Researcher: A lysine seems to dominate this site: a long, positively charged side chain on a helix, with binder residues on several sides. What is the target, and where does the binder start?

Modeller: The target is UPF0102 protein C12CBH8_17310, from Eubacteriales. The binder is a 93-residue minibinder. Every change in binding discussed here reflects how a structure prediction model scores the variant's interface; structures and outcomes alike are computed, not measured, and whether any design really binds is unknown.

Researcher: Here are the two starting sequences.
Target sequence: MTPAEKGVFGEQIATILLEKKGYAIVDRRYRTRWGEIDIIAQKERYLVFVEVKTRSLSAIAAPKEWVDAAKQRHIVKTASLYWMEHGPDLQPRFDVVEIVLTEDRPLVRHIENAFDAGDAFGSA
Starting binder: MKKKIIIIKIIFRDKNGDETVLEFELDENGKLLSLKYYDKDANGNIREKPISKEEEENAKALAEALDVAYEMDLGDEDGEMEIEIRREEVEVR

The predicted pose of the binder on its target:
């Protein structure tokens, strides 16, 4: 697979995984000048901003190590714009879906609350 | 003579045996003929699901990337999910 095909594959796997876990997919590849959110999903009172990552087994690490602080800030800023426009009454949450390439079988992990934006989304 | 159709399925199966399936139908040259998305419960009952614009746009690239049949294992912290990819050739008139 090319890098572009890996991205499409990973996003599609993550989308179906989330739907099967009861999430509604409300947007994909939401872009602003500051960044892009791969998948935006909703479950109950949560508005969930999902980063999809593909990596090799040799790079196994904690989820937060795969989304560095600079990228987290960009994701949080982009997510805040979406949240204000589409769901300010929902609880924001930042997840990662990882596709870990092992030998010939990819593994998928869904990491809820992969990083915390704290109360960055507002005064409430 | 007979024509061949290639069926590719990505099957997501939960611990209860309920499946979600994305199904690609290709001609023998790899041209996408149809895309189906559905749930199938453990008793075999099927409920069709809407296909998003993104899924339609990506379907050809996905089908081309999935030229070989293989199985995938899926695990997450809150539950167990299996992902299976099947490829079949079917003759039609």
């Amino acid at each position: 697979m090319t890098p572009a095909e890996k991205g499409v594959f990973g996003e599609q796997i993550a989308t179906i995984l989330l739907e099967k876990k009861g999430y509604a997919i409300v947007d994909r590849r939401y872009r602003t000048r500051w960044g892009e959110i791969d998948i935006i999903a909703q479950k109950e009172r949560y508005l969930v901003f999902v980063e999809v990552k593909t990596r090799s087994l040799s790079a196994i690490a904690a989820p937060k190590e795969w989304v560095d602080a600079a990228k987290q800030r960009h994701i949080v800023k982009t997510a805040s714009l979406y949240w204000m426009e589409h769901g300010p009454d929902l609880q924001p949450r930042f997840d990662v879906v990882e596709i870990v390439l092992t030998e010939d079988r990819p593994l998928v992990r869904h990491i809820e609350n992969a990083f915390d934006a704290g109360d960055a989304f507002g005064s409430a | 003579m007979k024509k061949k159709i290639i069926i590719i399925k990505i099957i997501f199966r939960d611990k209860n045996g309920d499946e979600t399936v994305l199904e690609f139908e290709l001609d023998e040259n790899g041209k996408l003929l149809s895309l189906k998305y559905y749930d199938k419960d453990a008793n075999g009952n099927i409920r069709e699901k809407p296909i998003s614009k993104e899924e339609e746009e990506n379907a050809k690239a996905l089908a081309e990337a999935l030229d070989v049949a293989y199985e995938m294992d899926l695990g997450d912290e809150d539950g167990e999910m299996e992902i299976e990819i099947r490829r079949e050739e079917v003759e039609v008139r």
The lysine is the target's Lys20. What surrounds it?

Modeller: In the starting model, the binder's Phe12, Asp14, Thr20 and Met81 lie against it, and Asp18 hydrogen-bonds to it through its backbone. Further along, the binder's helix covers the target's Val8 and Phe9 and reaches Arg28, while a binder strand meets Pro106 and Val108. This design is the first reference.

Researcher: The first trial pairs Phe12Glu with Tyr37Ile, both on binder strands. Phe12 rests on the target's Ile13, Ile16 and Lys20; Tyr37 covers Ile16 and hydrogen-bonds to Glu19. What happens?

Modeller: The pair is predicted to bind much more weakly, so the reference stays. The new side chains have no reliable placement, so their contacts can't be read. A likely reason is the loss of two aromatic rings from a largely nonpolar patch.

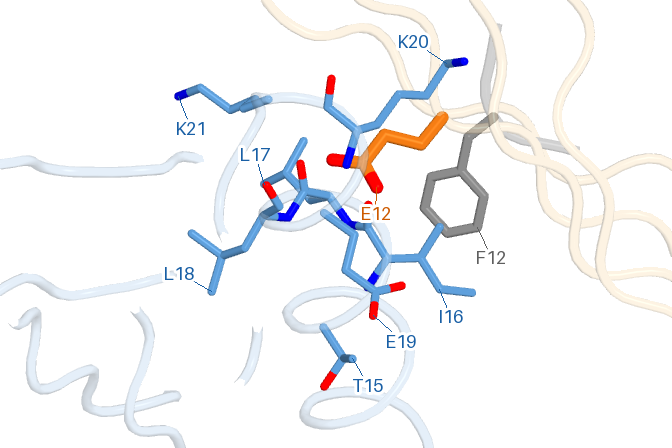
Phe12Glu laid onto the earlier design's pose, with the old side chain gray, the new one orange and target residues, including Ile16, Glu19 and Lys20, in blue. Only one of the repeated predictions is pictured each time, with dashes for its possible hydrogen bonds; only those that persist from model to model count as bonds in the text.

Researcher: Now three replacements on the starting design: Glu54Ala on the helix, Glu71Lys in a loop and Leu74Phe on a strand. Glu54 lies against the target's Arg28, Leu74 against Val108, and Glu71 has no lasting contact.

Modeller: Together they are expected to hurt binding, and none is kept. The model is unsure of the new arrangement. Losing Glu54's negative charge beside Arg28 may contribute, but the trial can't separate the three.

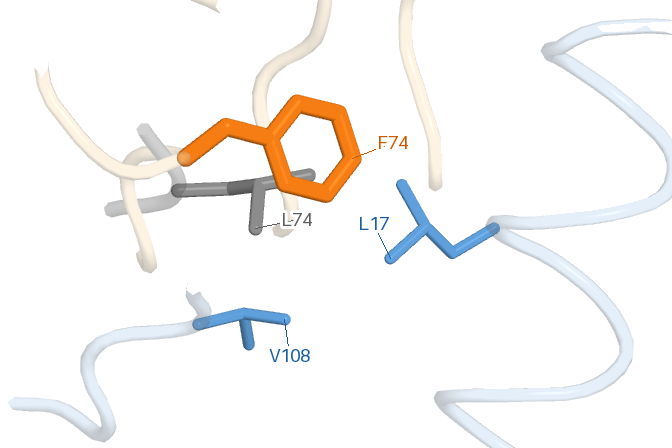
Leu74Phe, shown with the target's Leu17 and Val108.

Researcher: Glu55Arg is tried alone. Glu55, on the helix, sits near the target's Glu19, negative facing negative. Does reversing the charge help?

Modeller: No, it is predicted to diminish binding severely, and Glu55 remains in the reference. The contacts don't explain this: arginine ought to suit Glu19 better, but the variant's pose is too uncertain to show whether they meet.

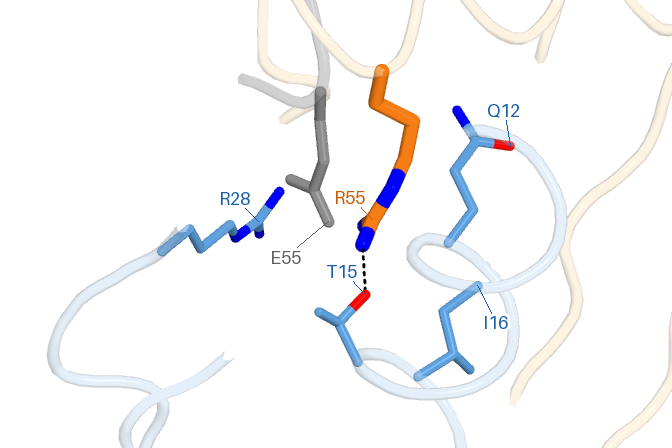
Glu55Arg, shown with the target's Gln12, Thr15, Ile16 and Arg28.

Researcher: Asn58Met and Leu62Trp come together on the helix. Asn58 touches the target's Val8; Leu62 covers Val8, Phe9 and Gln12. Both newcomers are bulkier.

Modeller: The double variant is predicted to bind more weakly, so the reference is unchanged. No trustworthy contacts emerge for either residue. Crowding is a plausible cause, since both side chains grow, though the trial can't say which matters more.

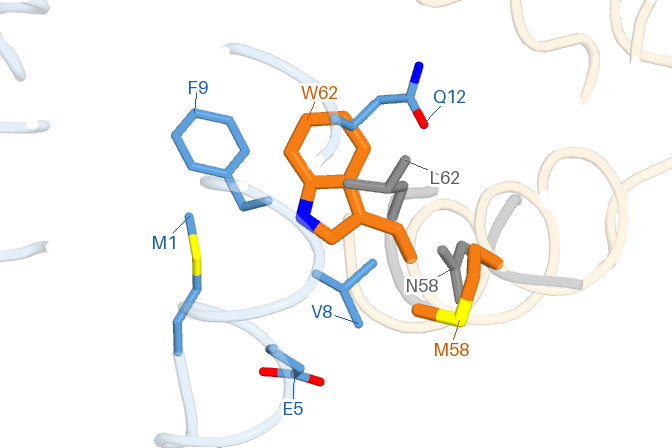
Asn58Met and Leu62Trp laid onto the earlier design's pose, with the target's Val8, Phe9 and Gln12 among the residues drawn.

Researcher: Next, Asp14Glu and Asn58Leu. The first lengthens an acidic side chain lying against the target's Lys20. The second swaps a polar residue beside Val8 for a nonpolar one.

Modeller: This combination is expected to hurt a great deal, and neither replacement is carried forward. Its pose is not dependable. One possible reason is the loss of polarity at 58, but Asp14Glu could equally be responsible.

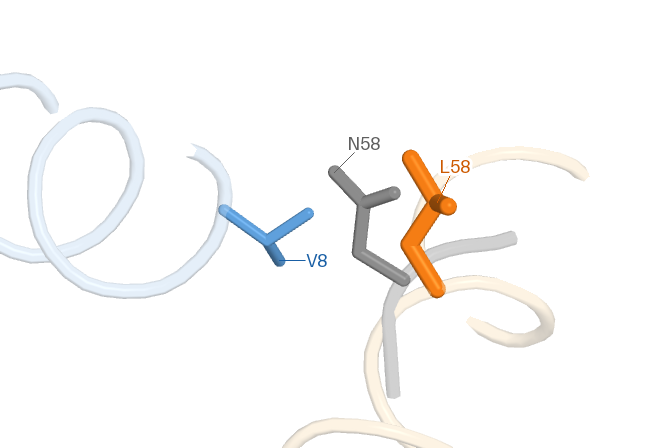
Asn58Leu laid onto the earlier design's pose, beside the target's Val8.

Researcher: The following trial trims three residues: Phe12Thr, Glu54Ser and Leu66Ala. Phe12 covers the target's Ile13, Ile16 and Lys20, Glu54 lies against Arg28, and Leu66, on the helix, only grazes Phe9.

Modeller: A large loss of binding is predicted, leaving the reference as it was. The new contacts can't be assigned with confidence. The likeliest common thread is size: all three side chains shrink, leaving less to cover the target. Their separate effects remain unknown.

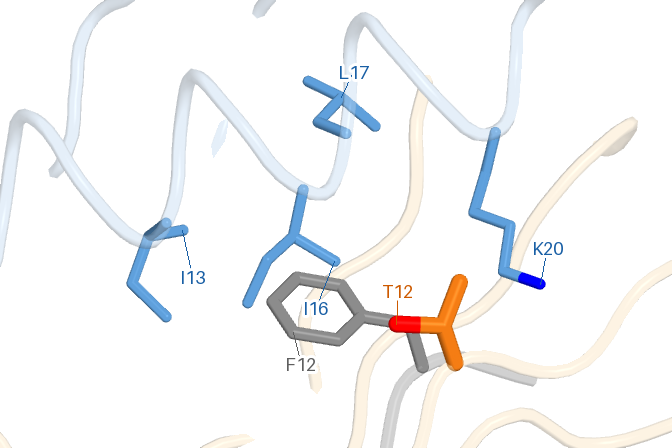
Phe12Thr, shown with the target's Ile13, Ile16, Leu17 and Lys20.

Researcher: Asp18Tyr stands alone. Asp18 is on a strand, and its backbone hydrogen-bonds to the target's Lys20. Would an aromatic side chain do better here?

Modeller: It is predicted to bind more weakly, so Asp18 stays. Because this is a single replacement, the computed loss belongs to it, though the pose is too uncertain to give new contacts. Perhaps removing a negative charge near the lysine is the cost.

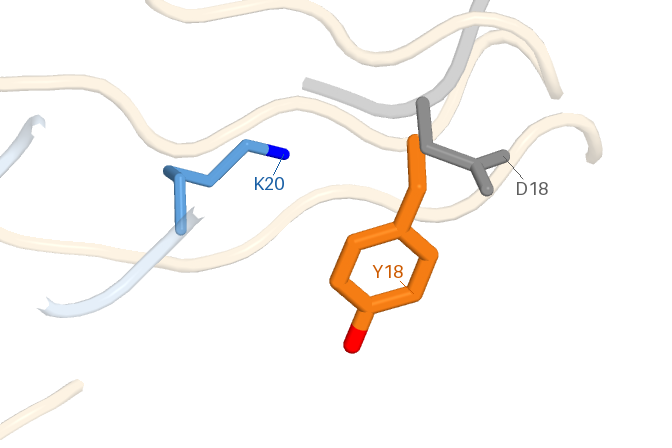
Asp18Tyr, shown with the target's Lys20.

Researcher: Three more together: Arg13Glu, Glu55Asn and Glu71Gln. Arg13 makes only slight contact with the target's Lys20, Glu55 sits uneasily near Glu19, and Glu71 contacts nothing steadily.

Modeller: The set is predicted to diminish binding strongly, and the reference holds. The contacts offer no explanation. On charge alone, glutamate at 13 should be friendlier to Lys20 and asparagine at 55 less hostile to Glu19, yet the model settles on no firm arrangement.

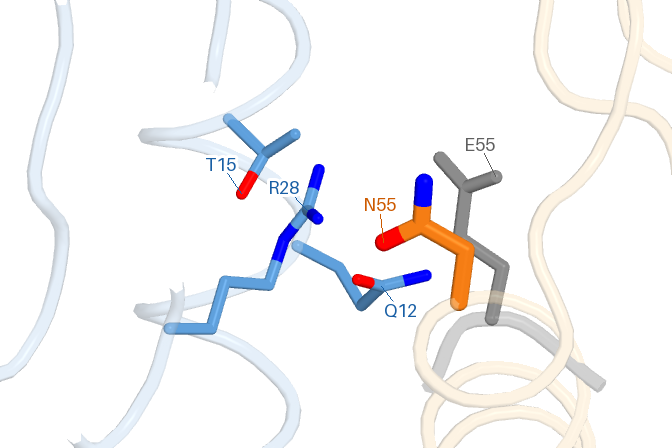
Glu55Asn, shown with the target's Gln12, Thr15 and Arg28.

Researcher: Thr20Leu is combined with Glu71Pro. Thr20, on a strand, covers the target's Ile16 and Lys20 and hydrogen-bonds to Lys20; Glu71 is the loop residue without a steady partner.

Modeller: Binding is expected to suffer badly, so both are dropped. The interface can't be read reliably. A purely aliphatic side chain may be a poor match for a charged lysine, but proline in the loop could also be to blame.

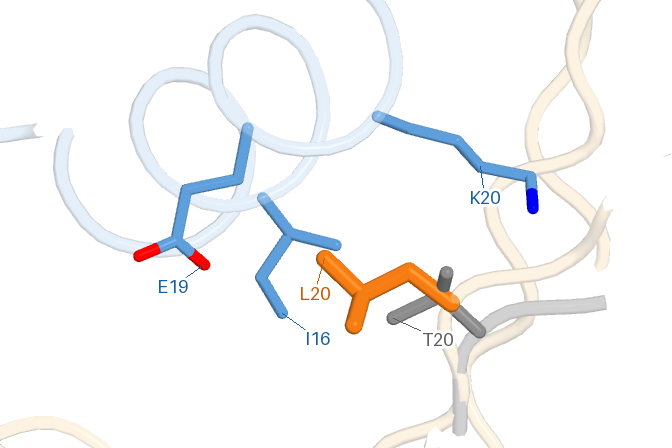
Thr20Leu laid onto the earlier design's pose, with the target's Ile16, Glu19 and Lys20.

Researcher: Glu55Arg returns, this time with Asn58Asp, one helical turn away. Recall that Glu55 is near the target's Glu19 and Asn58 touches Val8.

Modeller: The pair is predicted to bind more tightly, and both replacements enter the reference. Arg55 now forms a salt bridge with Glu19 and hydrogen bonds to Gln12 and Thr15, plus one from its backbone to Gln12. Asp58 covers Val8 and Gln12 and forms salt bridges with Arg28 and Arg29, despite lying near the negative Glu11. Elsewhere, the backbones of the binder's Gly75 and the target's Pro106 hydrogen-bond.

Researcher: So what differs from Glu55Arg alone?

Modeller: Only Asp58, which turns a large predicted loss into a gain when Arg55 is present. Matching opposite charges at both positions is the probable reason.

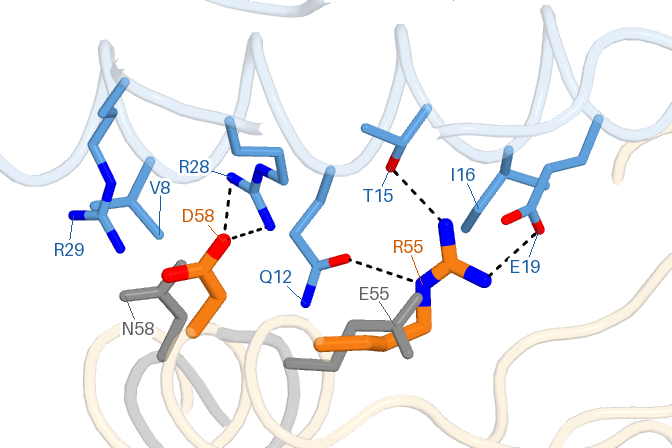
Glu55Arg and Asn58Asp, shown with the target's Val8, Gln12, Glu19, Arg28 and Arg29 among others.

Researcher: On this new reference, Leu74Trp is tried alone. Leu74 now lies against the target's Pro106 and Val108.

Modeller: Predicted binding is essentially unchanged, so leucine is kept. Trp74 reaches Phe9, Ile13, Ile99, Leu101 and Pro106, and its backbone hydrogen-bonds to Arg105, but contact with Val108 goes. Extra nonpolar contact seems to bring no net benefit here.

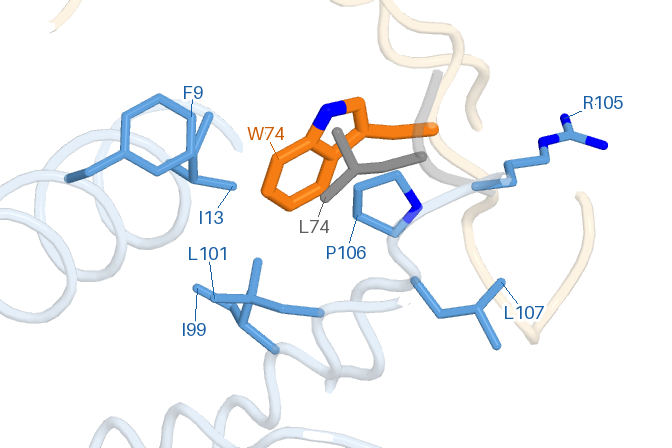
Leu74Trp, shown with the target's Phe9, Ile99, Leu101 and Pro106 among others.

Researcher: Leu62Thr is another single replacement. In the current reference, Leu62 covers the target's Val8 and Phe9. Threonine is smaller and more polar.

Modeller: It is predicted to boost binding greatly and joins the reference. Thr62 still touches Val8 and Phe9, and it adds contact and a hydrogen bond with Gln12. Elsewhere, Asp14 gains a salt bridge with Lys20 and Ala65 meets Met1, while Arg55 loses its hydrogen bonds to Gln12. A small side chain with a polar group probably suits this mixed surface.

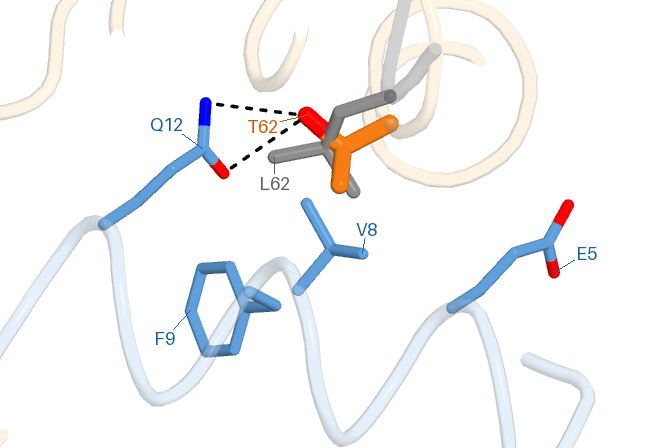
Leu62Thr, shown with the target's Glu5, Val8, Phe9 and Gln12.

Researcher: Ala59Gln also comes alone. Ala59 is on the helix and just brushes the target's Gln12.

Modeller: A severe weakening is predicted, so alanine stays. The model gives no secure placement for Gln59. The longer side chain may simply be too large for this spot.

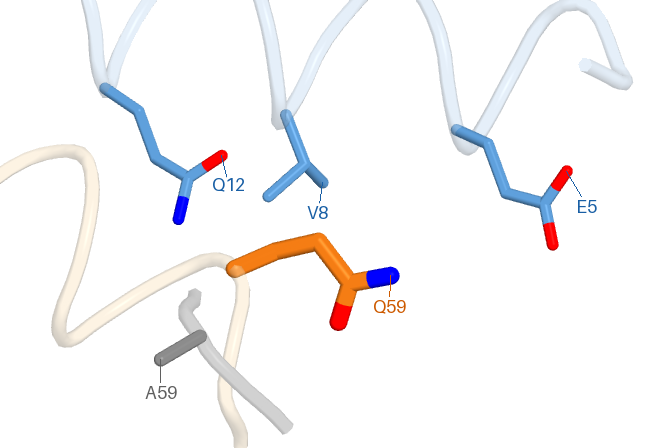
Ala59Gln laid onto the earlier design's pose, with the target's Glu5, Val8 and Gln12.

Researcher: Three replacements follow: Thr20Ile, Glu54Gln and Arg55Tyr. Thr20 touches and hydrogen-bonds to the target's Lys20, Glu54 lies against Arg28, and Arg55 hydrogen-bonds to Thr15 and forms a salt bridge with Glu19.

Modeller: They are expected to hurt binding badly, and the reference keeps all three original residues. Contacts are again unresolved. Losing charge at both 54 and 55, each beside an opposite charge, is a reasonable suspect, but the trial can't isolate it.

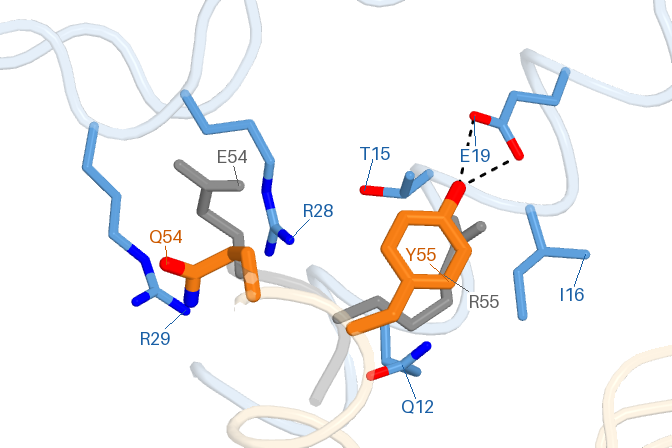
Glu54Gln and Arg55Tyr, shown with the target's Thr15, Glu19, Arg28 and Arg29 among others.

Researcher: Consider Arg55Gln, Thr62Asn and Ile83Val together. Arg55 has the partners just described; Thr62 covers the target's Val8, Phe9 and Gln12 and hydrogen-bonds to Gln12; Ile83, on a strand, covers Ile13 and Val108.

Modeller: Much weaker binding is predicted, so none is adopted. Here the contacts are readable. Gln55 keeps only a backbone hydrogen bond to Gln12. Asn62 touches Val8 and Phe9, and its side chain hydrogen-bonds to Gln12 and to Phe9's backbone. Val83 merely grazes Leu17. Leu22, Ala65 and Met72 gain contacts with Gln12, Glu5 and Pro106 respectively. The lost salt bridge to Glu19 may outweigh these gains, though the three effects remain entangled.

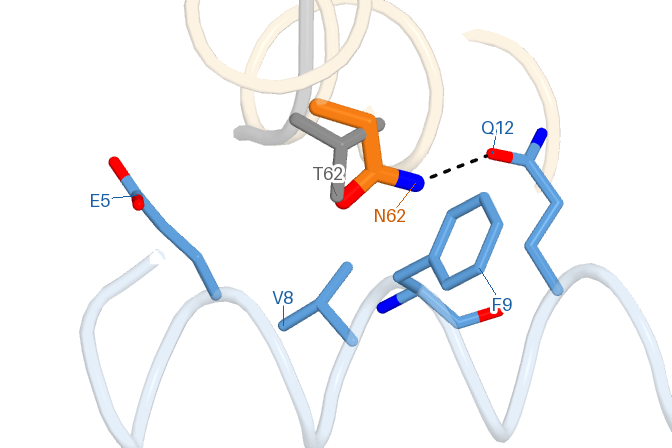
Thr62Asn, shown with the target's Glu5, Val8, Phe9 and Gln12.

Researcher: Now Thr20Trp, Ala61Gln and Leu74Met. Thr20 touches and hydrogen-bonds to the target's Lys20, Ala61 makes slight contact with Glu5 and Val8 from the helix, and Leu74 lies against Pro106 and Val108.

Modeller: The trio is predicted to bind more tightly, and all three enter the reference. Trp20 spreads over Glu19 and Lys20 but gives up the hydrogen bond. Gln61 covers Val8, and Met74 trades Val108 for Phe9 while keeping Pro106. A broad aromatic surface beside a lysine is often favorable, but the gain can't be assigned to any one replacement.

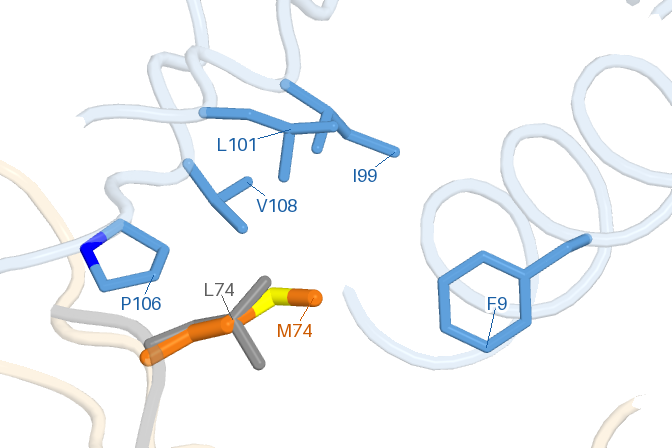
Leu74Met, shown with the target's Phe9, Ile99, Leu101, Pro106 and Val108.

Researcher: Then Arg55Glu, Gly75Ala and Asp76Ala. Arg55 pairs with the target's Glu19 and hydrogen-bonds to Thr15. Gly75, on a strand, shares backbone hydrogen bonds with Pro106 and Val108, and Asp76 lightly touches Lys21 and Val108.

Modeller: The triple variant is predicted to bind far more weakly, and the reference survives intact. No firm contacts can be described. Putting a negative charge back beside Glu19 is a likely contributor, but the other two can't be cleared.

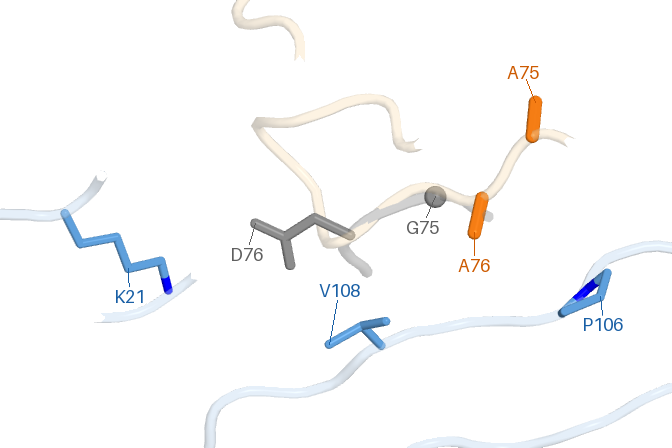
Gly75Ala and Asp76Ala laid onto the earlier design's pose, with the target's Lys21, Pro106 and Val108.

Researcher: Which design finishes as the overall best?

Modeller: The one carrying Thr20Trp, Glu55Arg, Asn58Asp, Ala61Gln, Leu62Thr and Leu74Met. It is predicted to bind far more tightly than the starting design, with a confidently modelled interface.
Final binder: MKKKIIIIKIIFRDKNGDEWVLEFELDENGKLLSLKYYDKDANGNIREKPISKEREEDAKQTAEALDVAYEMDMGDEDGEMEIEIRREEVEVR

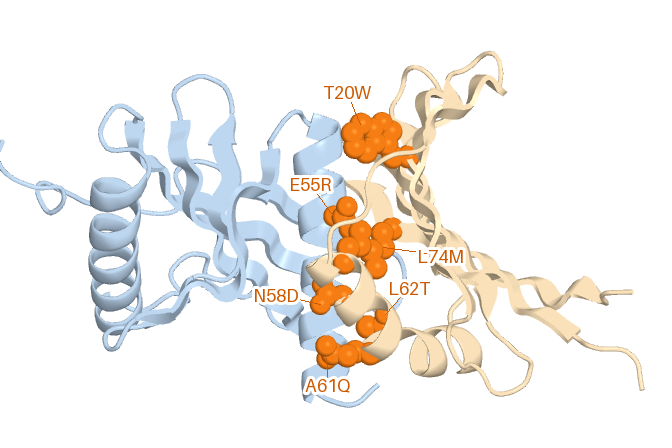
The whole final complex, with the target pale blue, the binder pale orange and the side chains that differ from the start shown as orange spheres.

Researcher: What does this target want from a binder?

Modeller: Around Lys20, the predictions favor an aromatic at 12 and acids at 14 and 18. Only the Asp18 result comes from a single replacement. Tryptophan at 20 belongs to the best design, while leucine and isoleucine appear only in losing combinations.

Along the helix, they favor charges that answer the target's: Arg55 for Glu19, Asp58 for Arg28 and Arg29, and probably Glu54 for Arg28. Arg55 should come with Asp58, since it is predicted to hurt alone in the starting design. Position 62 wants a small side chain with a polar group, with threonine the clearest single gain, and 59 should stay small.

Near Pro106, position 74 accepts nonpolar side chains: tryptophan is neutral, and methionine sits in the best design. Gly75 is best left alone, though its own effect is untested.

What to avoid is bulk at 59, loss of the aromatic at 12, and, more tentatively, uncharged or negative residues at 55 once Asp58 is in place.